# Changes to a nanobody against sporulation protein YqfC

The target is sporulation protein YqfC from an unclassified Candidatus Epulonipiscium.

Target sequence: MKKRLTQSGLSNMFKNFTSSIDGVNEAIIGLPLITITGSEDIRIENFSSIVEYSQNIIRLKTKSGIVSIVGENLLAKSMNQEAIVIKGKISGVSLK

Starting nanobody, numbered sequentially: QVQLVESGGGLVQAGGSLRLSCAASGFTFSSDWMHWYRQAPGKEREWVAAIDSSGSSTHYADSVKGRFTISRDNAKNTVYLQMNSLKPEDTAVYYCNVGIFGKGGPDRQYWGQGTQVTVSA

Folding the sequences together gives this model.
């Protein structure tokens, strides 16, 4: 037996979908945006601070917790005030 | 051609202050992040502070936060580390560092020769 969507059910689904989109948009504005290009370039936007920095690990504080970039020969270059581009041989990215 | 020359180290009593300078040449200083590291005898080199290319974003290791201030003067191609409330644990050789993302060459890190800071009890 399959449940049919009613007019009320579709309206609730649309409202929930719209709320999810709005919440995602607000979360994206406040959350880190992480862009990985291949295995050698990673860009992080909306971080608050660097808390650890070495050739093998870089840790960034964000609203979502600590973003850890693990690799070899890691170097950071600023693109603007709160975006960082890290280059090197990236072996892992972890959240928390 | 890239050169980083640290200065301003010395002997200071605990609770005192020192200001380190790093004069930079051979690259476009205003485009790159600058860092301070330190290495105590028998320990691995550890990161201390970073400053972005404009000087508007600064970052610190927990051990120095609130006591050290990194700054830069892009007109003088110089980065500074103001060290206040110094402790014997801050005794180390302090190194200036830049990572340069090359046009037509490999990305590289460059280090200065270091300047000794000794904090006596």
């Amino acid at each position: 037996m399959k449940k049919r969507l009613t007019q009320s059910g579709l309206s609730n689904m649309f409202k929930n979908f719209t709320s999810s989109i709005d919440g995602v948009n607000e979360a994206i504005i406040g959350l880190p945006l992480i862009t990985i290009t291949g295995s050698e370039d990673i860009r992080i936007e909306n971080f608050s601070s660097i808390v650890e920095y070495s050739q093998n690990i870089i840790r960034l504080k964000t609203k979502s917790g600590i973003v850890s970039i693990v690799g070899e020969n890691l170097l950071a270059k600023s693109m603007n005030q709160e975006a960082i581009v890290i280059k090197g041989k990236i072996s892992g990215v972890s959240l928390k | 051609q890239v050169q980083l020359v640290e200065s301003g180290g010395g002997l200071v009593q605990a609770g005192g202050s020192l200001r380190l300078s790093c004069a930079a040449s051979g690259f476009t200083f205003s485009s790159d992040w600058m860092h301070w590291y330190r290495q105590a005898p028998g320990k691995e080199r550890e990161w201390v502070a970073a400053i972005d290319s404009s000087g508007s974003s600064t970052h610190y290791a927990d051990s120095v936060k609130g006591r050290f201030t990194i700054s830069r003067d892009n007109a003088k191609n110089t980065v500074y580390l103001q060290m206040n409330s110094l402790k014997p644990e801050d005794t180390a050789v302090y190194y200036c560092n830049v990572g340069i993302f090359g046009k037509g060459g490999p990305d590289r890190q460059y280090w200065g020769q270091g300047t000794q800071v000794t904090v006596s009890a």

All structures and binding outcomes here are computed predictions, untested by experiment.

Trial 1. The binder receives tyrosine in place of His35, which packs against the target's Tyr53, and proline in place of Ser56, which grazes the target's Gln81. The predicted binding outlook is strongly negative. No reliable pose emerges, so the contacts offer no explanation. Tyrosine may crowd the interface, or proline may strain CDR2. The starting design remains the parent.

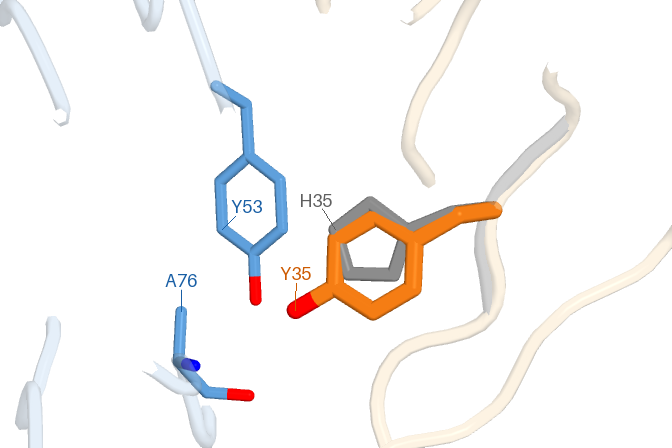
Tyrosine in place of His35, overlaid on the parent's pose near target Tyr53 and Ala76, with the old side chain gray, the new one orange and target residues blue. The close-ups each come from a single predicted structure, whose polar contacts are dashed; the text goes by what most predictions agree on, which may be fewer bonds.

Trial 2. Isoleucine goes in place of Trp33, a CDR1 residue touching the target's Ile50, Lys77, Ser78 and Ile84, and asparagine in place of Ser57, which brushes its Gln81. This binder is predicted to engage the target far more tightly than the parent does. Ile33 meets target Ala76, Ser78 and Met79, while Asn57 meets Asn80 and Gln81. The binder's Asp52 and His59 also gain contact with Met79. Removing the bulky ring may let Met79 settle against the binder, though the changes' contributions cannot be separated. Both carry forward.

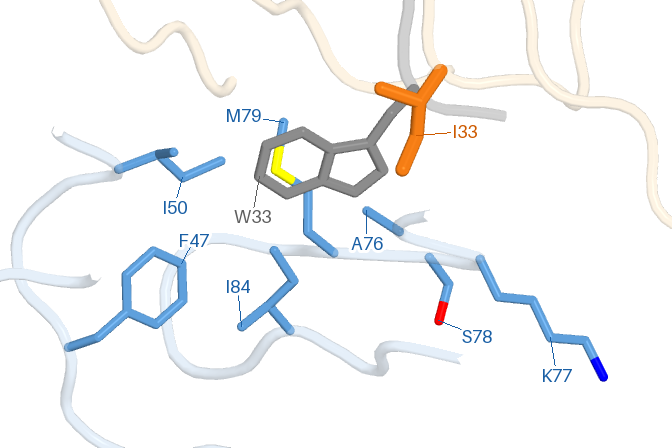
Isoleucine in place of Trp33, with target Ile50, Ala76, Lys77, Ser78, Met79 and Ile84.

Trial 3. Two changes put isoleucine in place of both His35 and His59. His35 touches the target's Tyr53, while His59, in CDR2, packs against its Phe47, Ser49, Ile50 and Met79 and hydrogen-bonds to the Ile50 backbone. The computed outcome for binding is a steep decline. Ile35 still reaches Tyr53, but Ile59 loses Ser49 and the hydrogen bond, which a hydrocarbon side chain cannot make. Binder Asp52 also leaves Met79. New contacts elsewhere, including hydrogen bonds to target Gln81 and Leu74, apparently do not compensate. The parent stays.

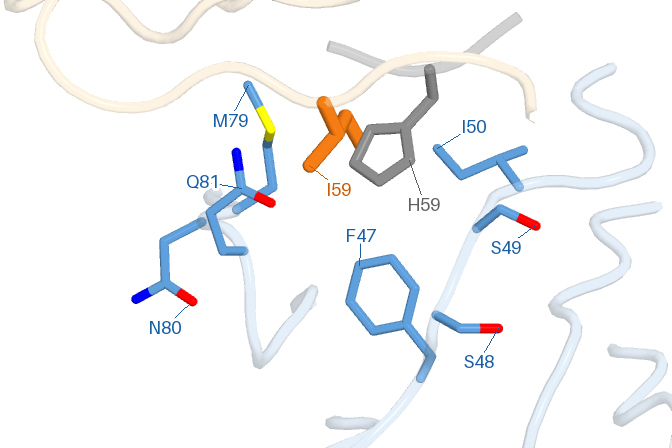
Isoleucine in place of His59, with target Phe47, Ser49, Ile50 and Met79.

Trial 4. The only change is tyrosine in place of His59, the binder's link to the target's Ile50 backbone. Here the predicted outlook is strongly negative. Tyr59 keeps the packing on Phe47, Ile50 and Met79 and bonds to the Asn80 backbone, but gives up Ser49 and the Ile50 bond. This suggests that the location of the hydrogen bond matters, with histidine's compact ring well placed to reach the target's strand. The change is dropped.

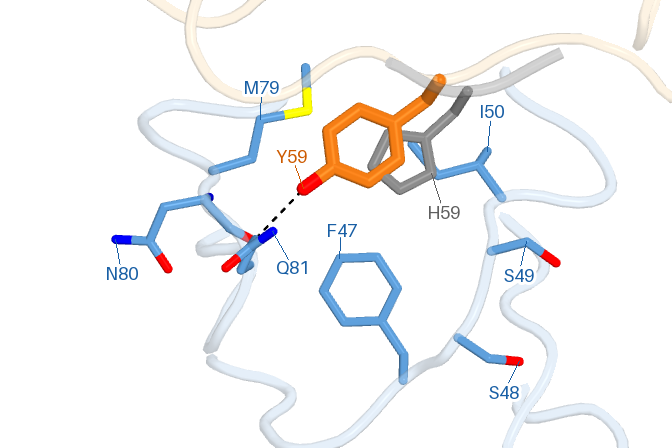
Tyrosine in place of His59, with target Phe47, Ser49, Ile50, Met79 and Asn80.

Trial 5. In CDR3, proline goes in place of Gly99, which makes no lasting contact with the target. The resulting binder is expected to hold the target more tightly than the parent does. Pro99 packs against the target's Leu75. Its ring offers a nonpolar surface where glycine has none, and may also stiffen the loop in a useful shape. This variant becomes the parent.

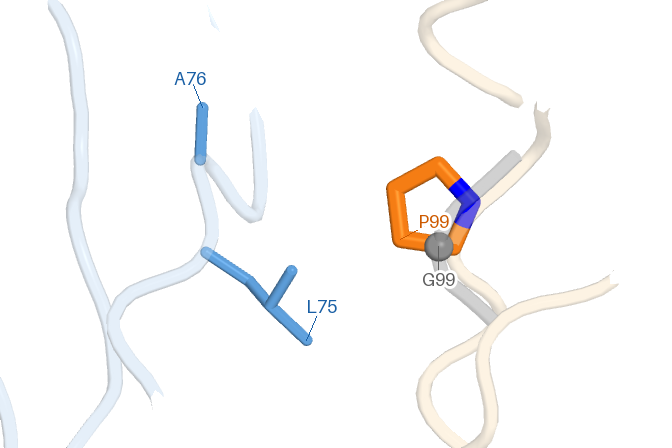
Proline in place of Gly99, with target Leu75 and Ala76.

Trial 6. The binder takes phenylalanine in place of His59, which bonds to the target's Ile50, and tyrosine in place of Phe101, a CDR3 residue lying against its Leu75, Ala76, Lys77 and Lys87. Modelled binding declines sharply. Phe59 adds contact with Asn80 but loses Ser49 and the Ile50 bond, while Met79 trades binder Asp52 for Ala50. Tyr101 bonds to the backbones of Ala76 and Lys77 but loses Lys87. The losses at 59 echo trial 4 and may be enough to explain the result. Neither change is kept.

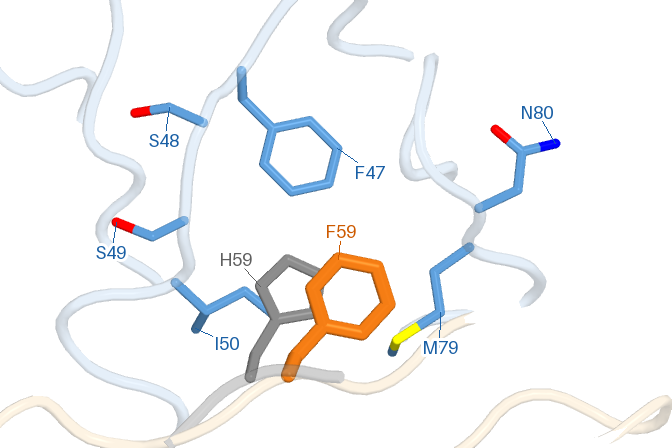
Phenylalanine in place of His59, with target Phe47, Ser49, Ile50, Met79 and Asn80.

Trial 7. Tyrosine goes in place of both Asn57, which touches the target's Asn80 and Gln81, and Phe101, which spans its Leu75, Ala76, Lys77 and Lys87. The computed outlook for binding is very poor. The complex cannot be modelled with confidence. Since Tyr101 allows a pose in trial 6, a large ring at 57 is a plausible culprit, though it is not tested alone. The parent stands.

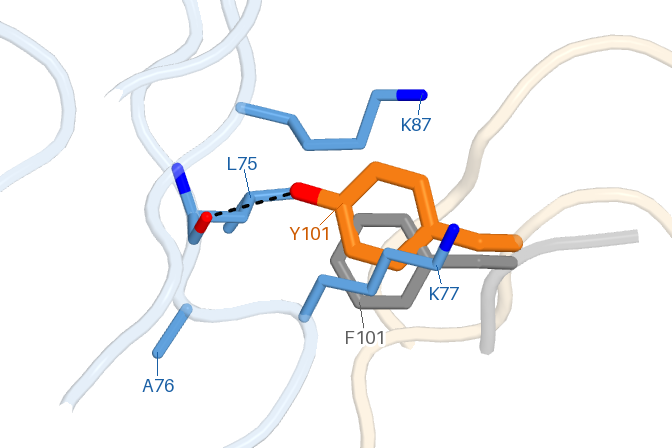
Tyrosine in place of Phe101, with target Leu75, Ala76, Lys77 and Lys87.

Trial 8. The binder gets asparagine in place of Ala50, a CDR2 residue that just reaches the target's Met79. It is predicted to bind less tightly than the parent does. Asn50 only skims target Ile50 and Met79, and the binder's Asp107 loses contact with target Lys87. A polar amide probably sits poorly beside two hydrophobic side chains. Alanine is retained.

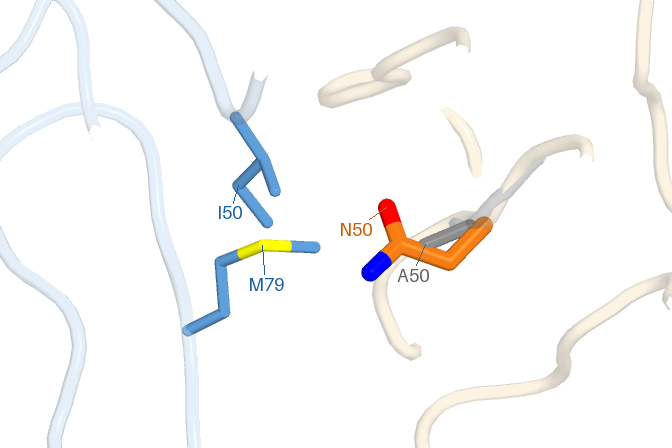
Asparagine in place of Ala50, with target Ile50 and Met79.

Trial 9. Threonine goes in place of both Ile33, which rests on the target's Ala76, Ser78 and Met79, and Pro99, which rests on its Leu75. The outcome is a large drop in predicted binding. With no dependable pose, any reason is a guess. Both changes put a hydroxyl into a nonpolar contact, and removing proline may also loosen CDR3. Both are discarded.

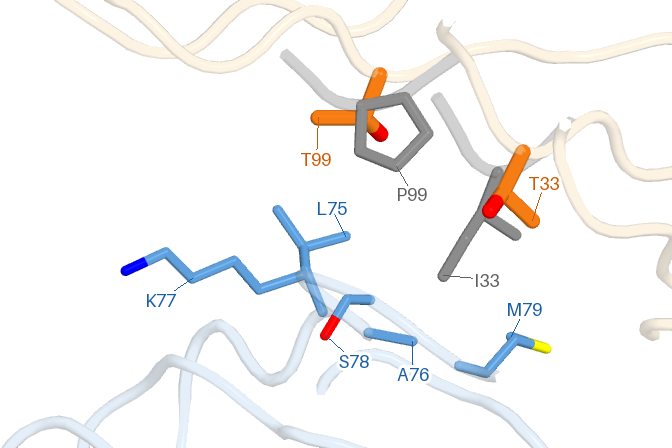
Threonine in place of Ile33 and Pro99, with target Leu75, Ala76, Lys77, Ser78 and Met79.

Trial 10. This trial puts arginine in place of Asp52, which packs against the target's Met79, and tryptophan in place of Phe101, which contacts its Leu75, Ala76, Lys77 and Lys87. The binding outlook is computed to be strongly negative. The model finds no convincing arrangement of the two proteins. Both new side chains are larger, and arginine reverses a charge, so crowding or electrostatics could be responsible. The parent is unchanged.

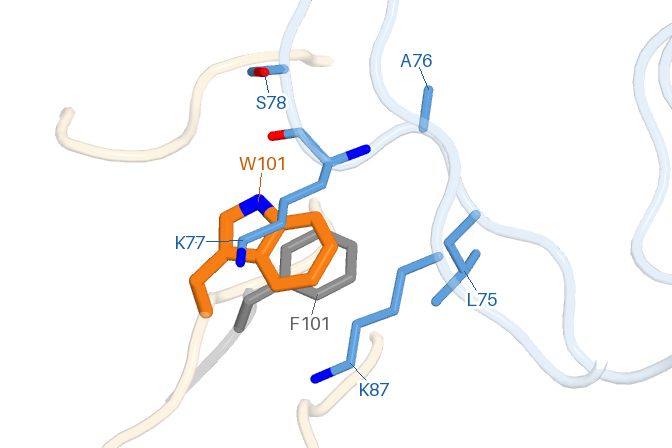
Tryptophan in place of Phe101, overlaid on the parent's pose with target Leu75, Ala76, Lys77, Ser78 and Lys87.

Trial 11. Serine returns in place of Asn57, which touches the target's Asn80 and Gln81, and tyrosine goes in place of Gly102, which has no steady partner on the target. This binder is predicted to engage more tightly than the parent does. Ser57 keeps both contacts and hydrogen-bonds to the Asn80 backbone. Binder Ser56 now packs against Gln81 and bonds to it through its own backbone. Serine's small size may let CDR2 sit closer. Tyr102 makes no lasting target contact, though an indirect effect is possible. Both changes enter the parent.

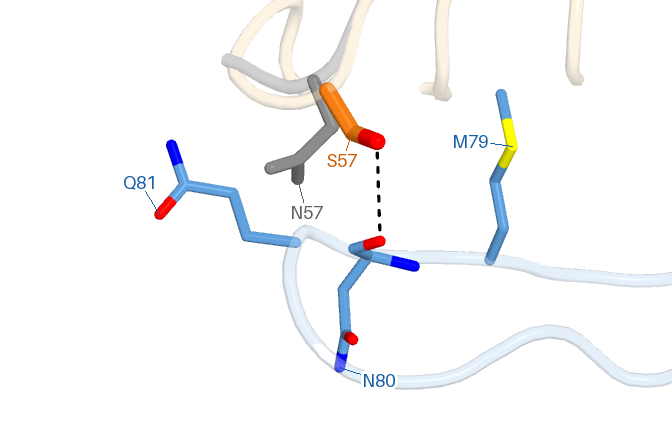
Serine in place of Asn57, with target Met79, Asn80 and Gln81.

Trial 12. A single change puts methionine in place of Phe101, whose ring covers the target's Leu75, Ala76, Lys77 and Lys87. The modelled outcome for binding is a decline. Met101 keeps three of these partners but loses Ala76. A flexible chain probably covers this patch, including the lysines' hydrocarbon stems, less well than a flat ring. Phenylalanine stays.

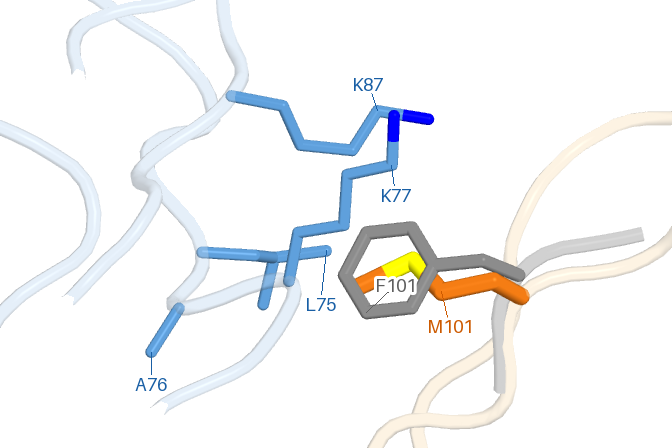
Methionine in place of Phe101, with target Leu75, Ala76, Lys77 and Lys87.

Trial 13. Valine goes in place of Pro99, which touches the target's Leu75, together with methionine in place of Phe101, which touches Leu75, Ala76, Lys77 and Lys87. The predicted outlook is strongly negative. Val99 still meets Leu75, but Met101 holds only Lys77, and binder Gln109 loses Leu75. The drop exceeds that for methionine alone, suggesting that proline helps position CDR3 as well as supplying contact. Neither change carries forward.

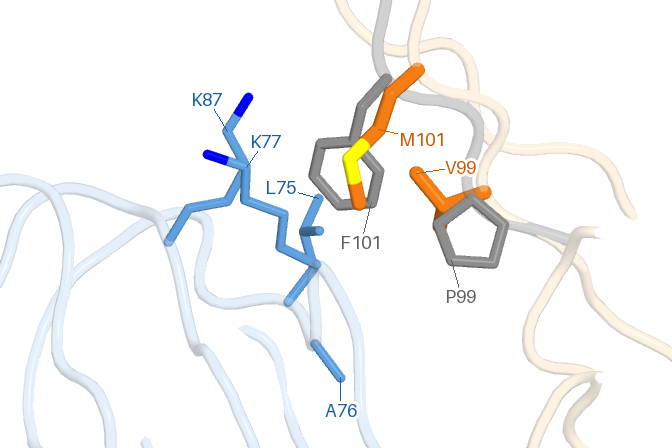
Valine in place of Pro99 and methionine in place of Phe101, with target Leu75, Ala76, Lys77 and Lys87.

Trial 14. The binder receives asparagine in place of Asp52, beside the target's Met79, and arginine in place of Ser57, which bonds to its Asn80 backbone. Its expected grip on the target is far weaker than the parent's. Asn52 gains a bond to the Met79 backbone. Arg57 still packs against Asn80 and Gln81 but lacks serine's bond, and binder Ser56 loses Gln81. Arginine may push the loop away, although the lost charge at 52 could also matter. The parent stays.

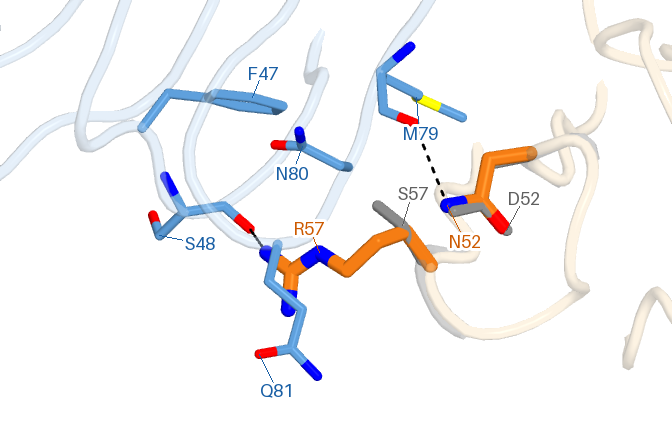
Asparagine in place of Asp52 and arginine in place of Ser57, with target Met79, Asn80 and Gln81.

Trial 15. Aspartate goes in place of Ser53, which has no consistent target contact, and asparagine in place of Ser57, which meets the target's Asn80 and Gln81. Predicted binding declines. Asp53 also stays clear of the target, and Asn57 preserves serine's contacts, including the hydrogen bond, but binder Ser56 again loses Gln81. This fits the idea that a small residue at 57 helps its neighbor reach the target, without excluding an effect of Asp53. Both changes are dropped.

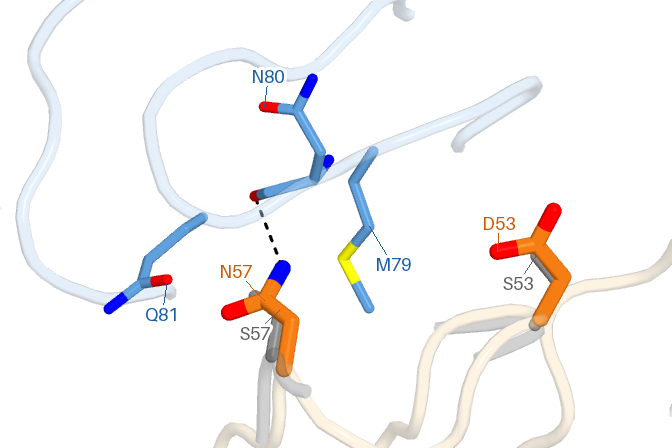
Aspartate in place of Ser53 and asparagine in place of Ser57, with target Met79, Asn80 and Gln81.

Trial 16. The binder takes tryptophan in place of Asp52, which lies against the target's Met79. The computed binding outlook is strongly negative. No trustworthy pose results. Bulk may be the problem, but every replacement tried at 52 also removes a negative charge, so size and charge remain entangled. Aspartate is retained.

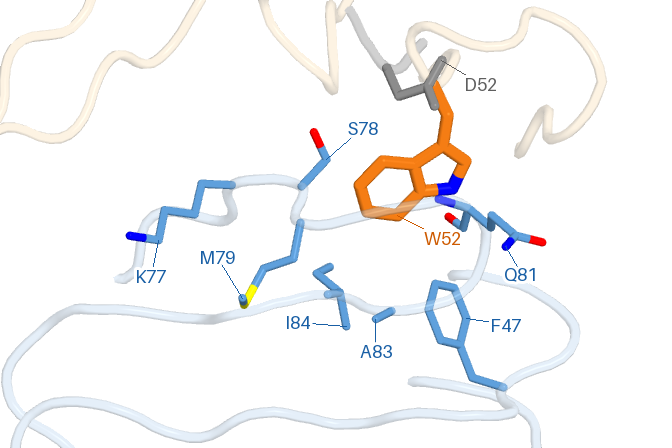
Tryptophan in place of Asp52, with target Phe47, Lys77, Ser78, Met79 and Gln81.

The best design overall comes from trial 11. It differs from the start by Ile33, Pro99 and Tyr102, has a confidently modelled interface, and is predicted to bind far better.

Final sequence: QVQLVESGGGLVQAGGSLRLSCAASGFTFSSDIMHWYRQAPGKEREWVAAIDSSGSSTHYADSVKGRFTISRDNAKNTVYLQMNSLKPEDTAVYYCNVPIFYKGGPDRQYWGQGTQVTVSA

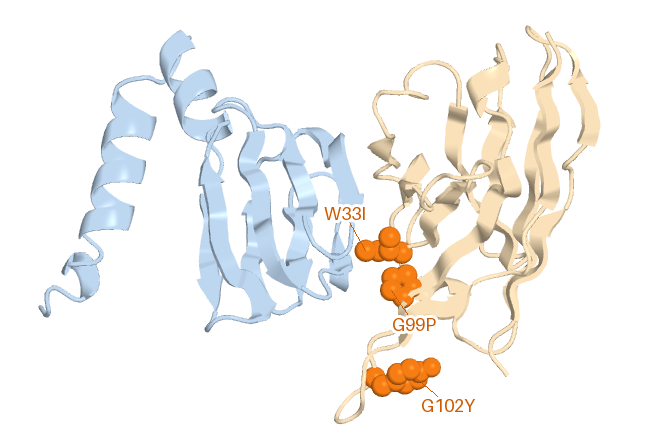
The final complex, with the target pale blue, the binder pale orange and side chains that differ from the start as orange spheres.

Against this target, the predictions favor histidine at binder position 59, bonded to the target's Ile50 backbone, and a moderate-sized hydrophobic residue such as isoleucine at 33, against target Ala76, Ser78 and Met79. In CDR3 they favor proline at 99 and phenylalanine at 101, covering the patch around target Leu75. In CDR2 they favor small side chains: Ala50 and Asp52 near target Met79, and Ser56 and Ser57 along its Asn80 and Gln81. The final model also has binder His35, Tyr37 and Trp47 on target Tyr53, Gln109 on target Leu75, and a salt bridge from Asp107 to target Lys87, though none of these is tested alone.

The predictions argue against replacing His59, Pro99 or Phe101, and against adding bulk at 50, 52 or probably 57. A new hydrogen bond is no guarantee of better predicted binding, especially when it comes at the cost of an existing one.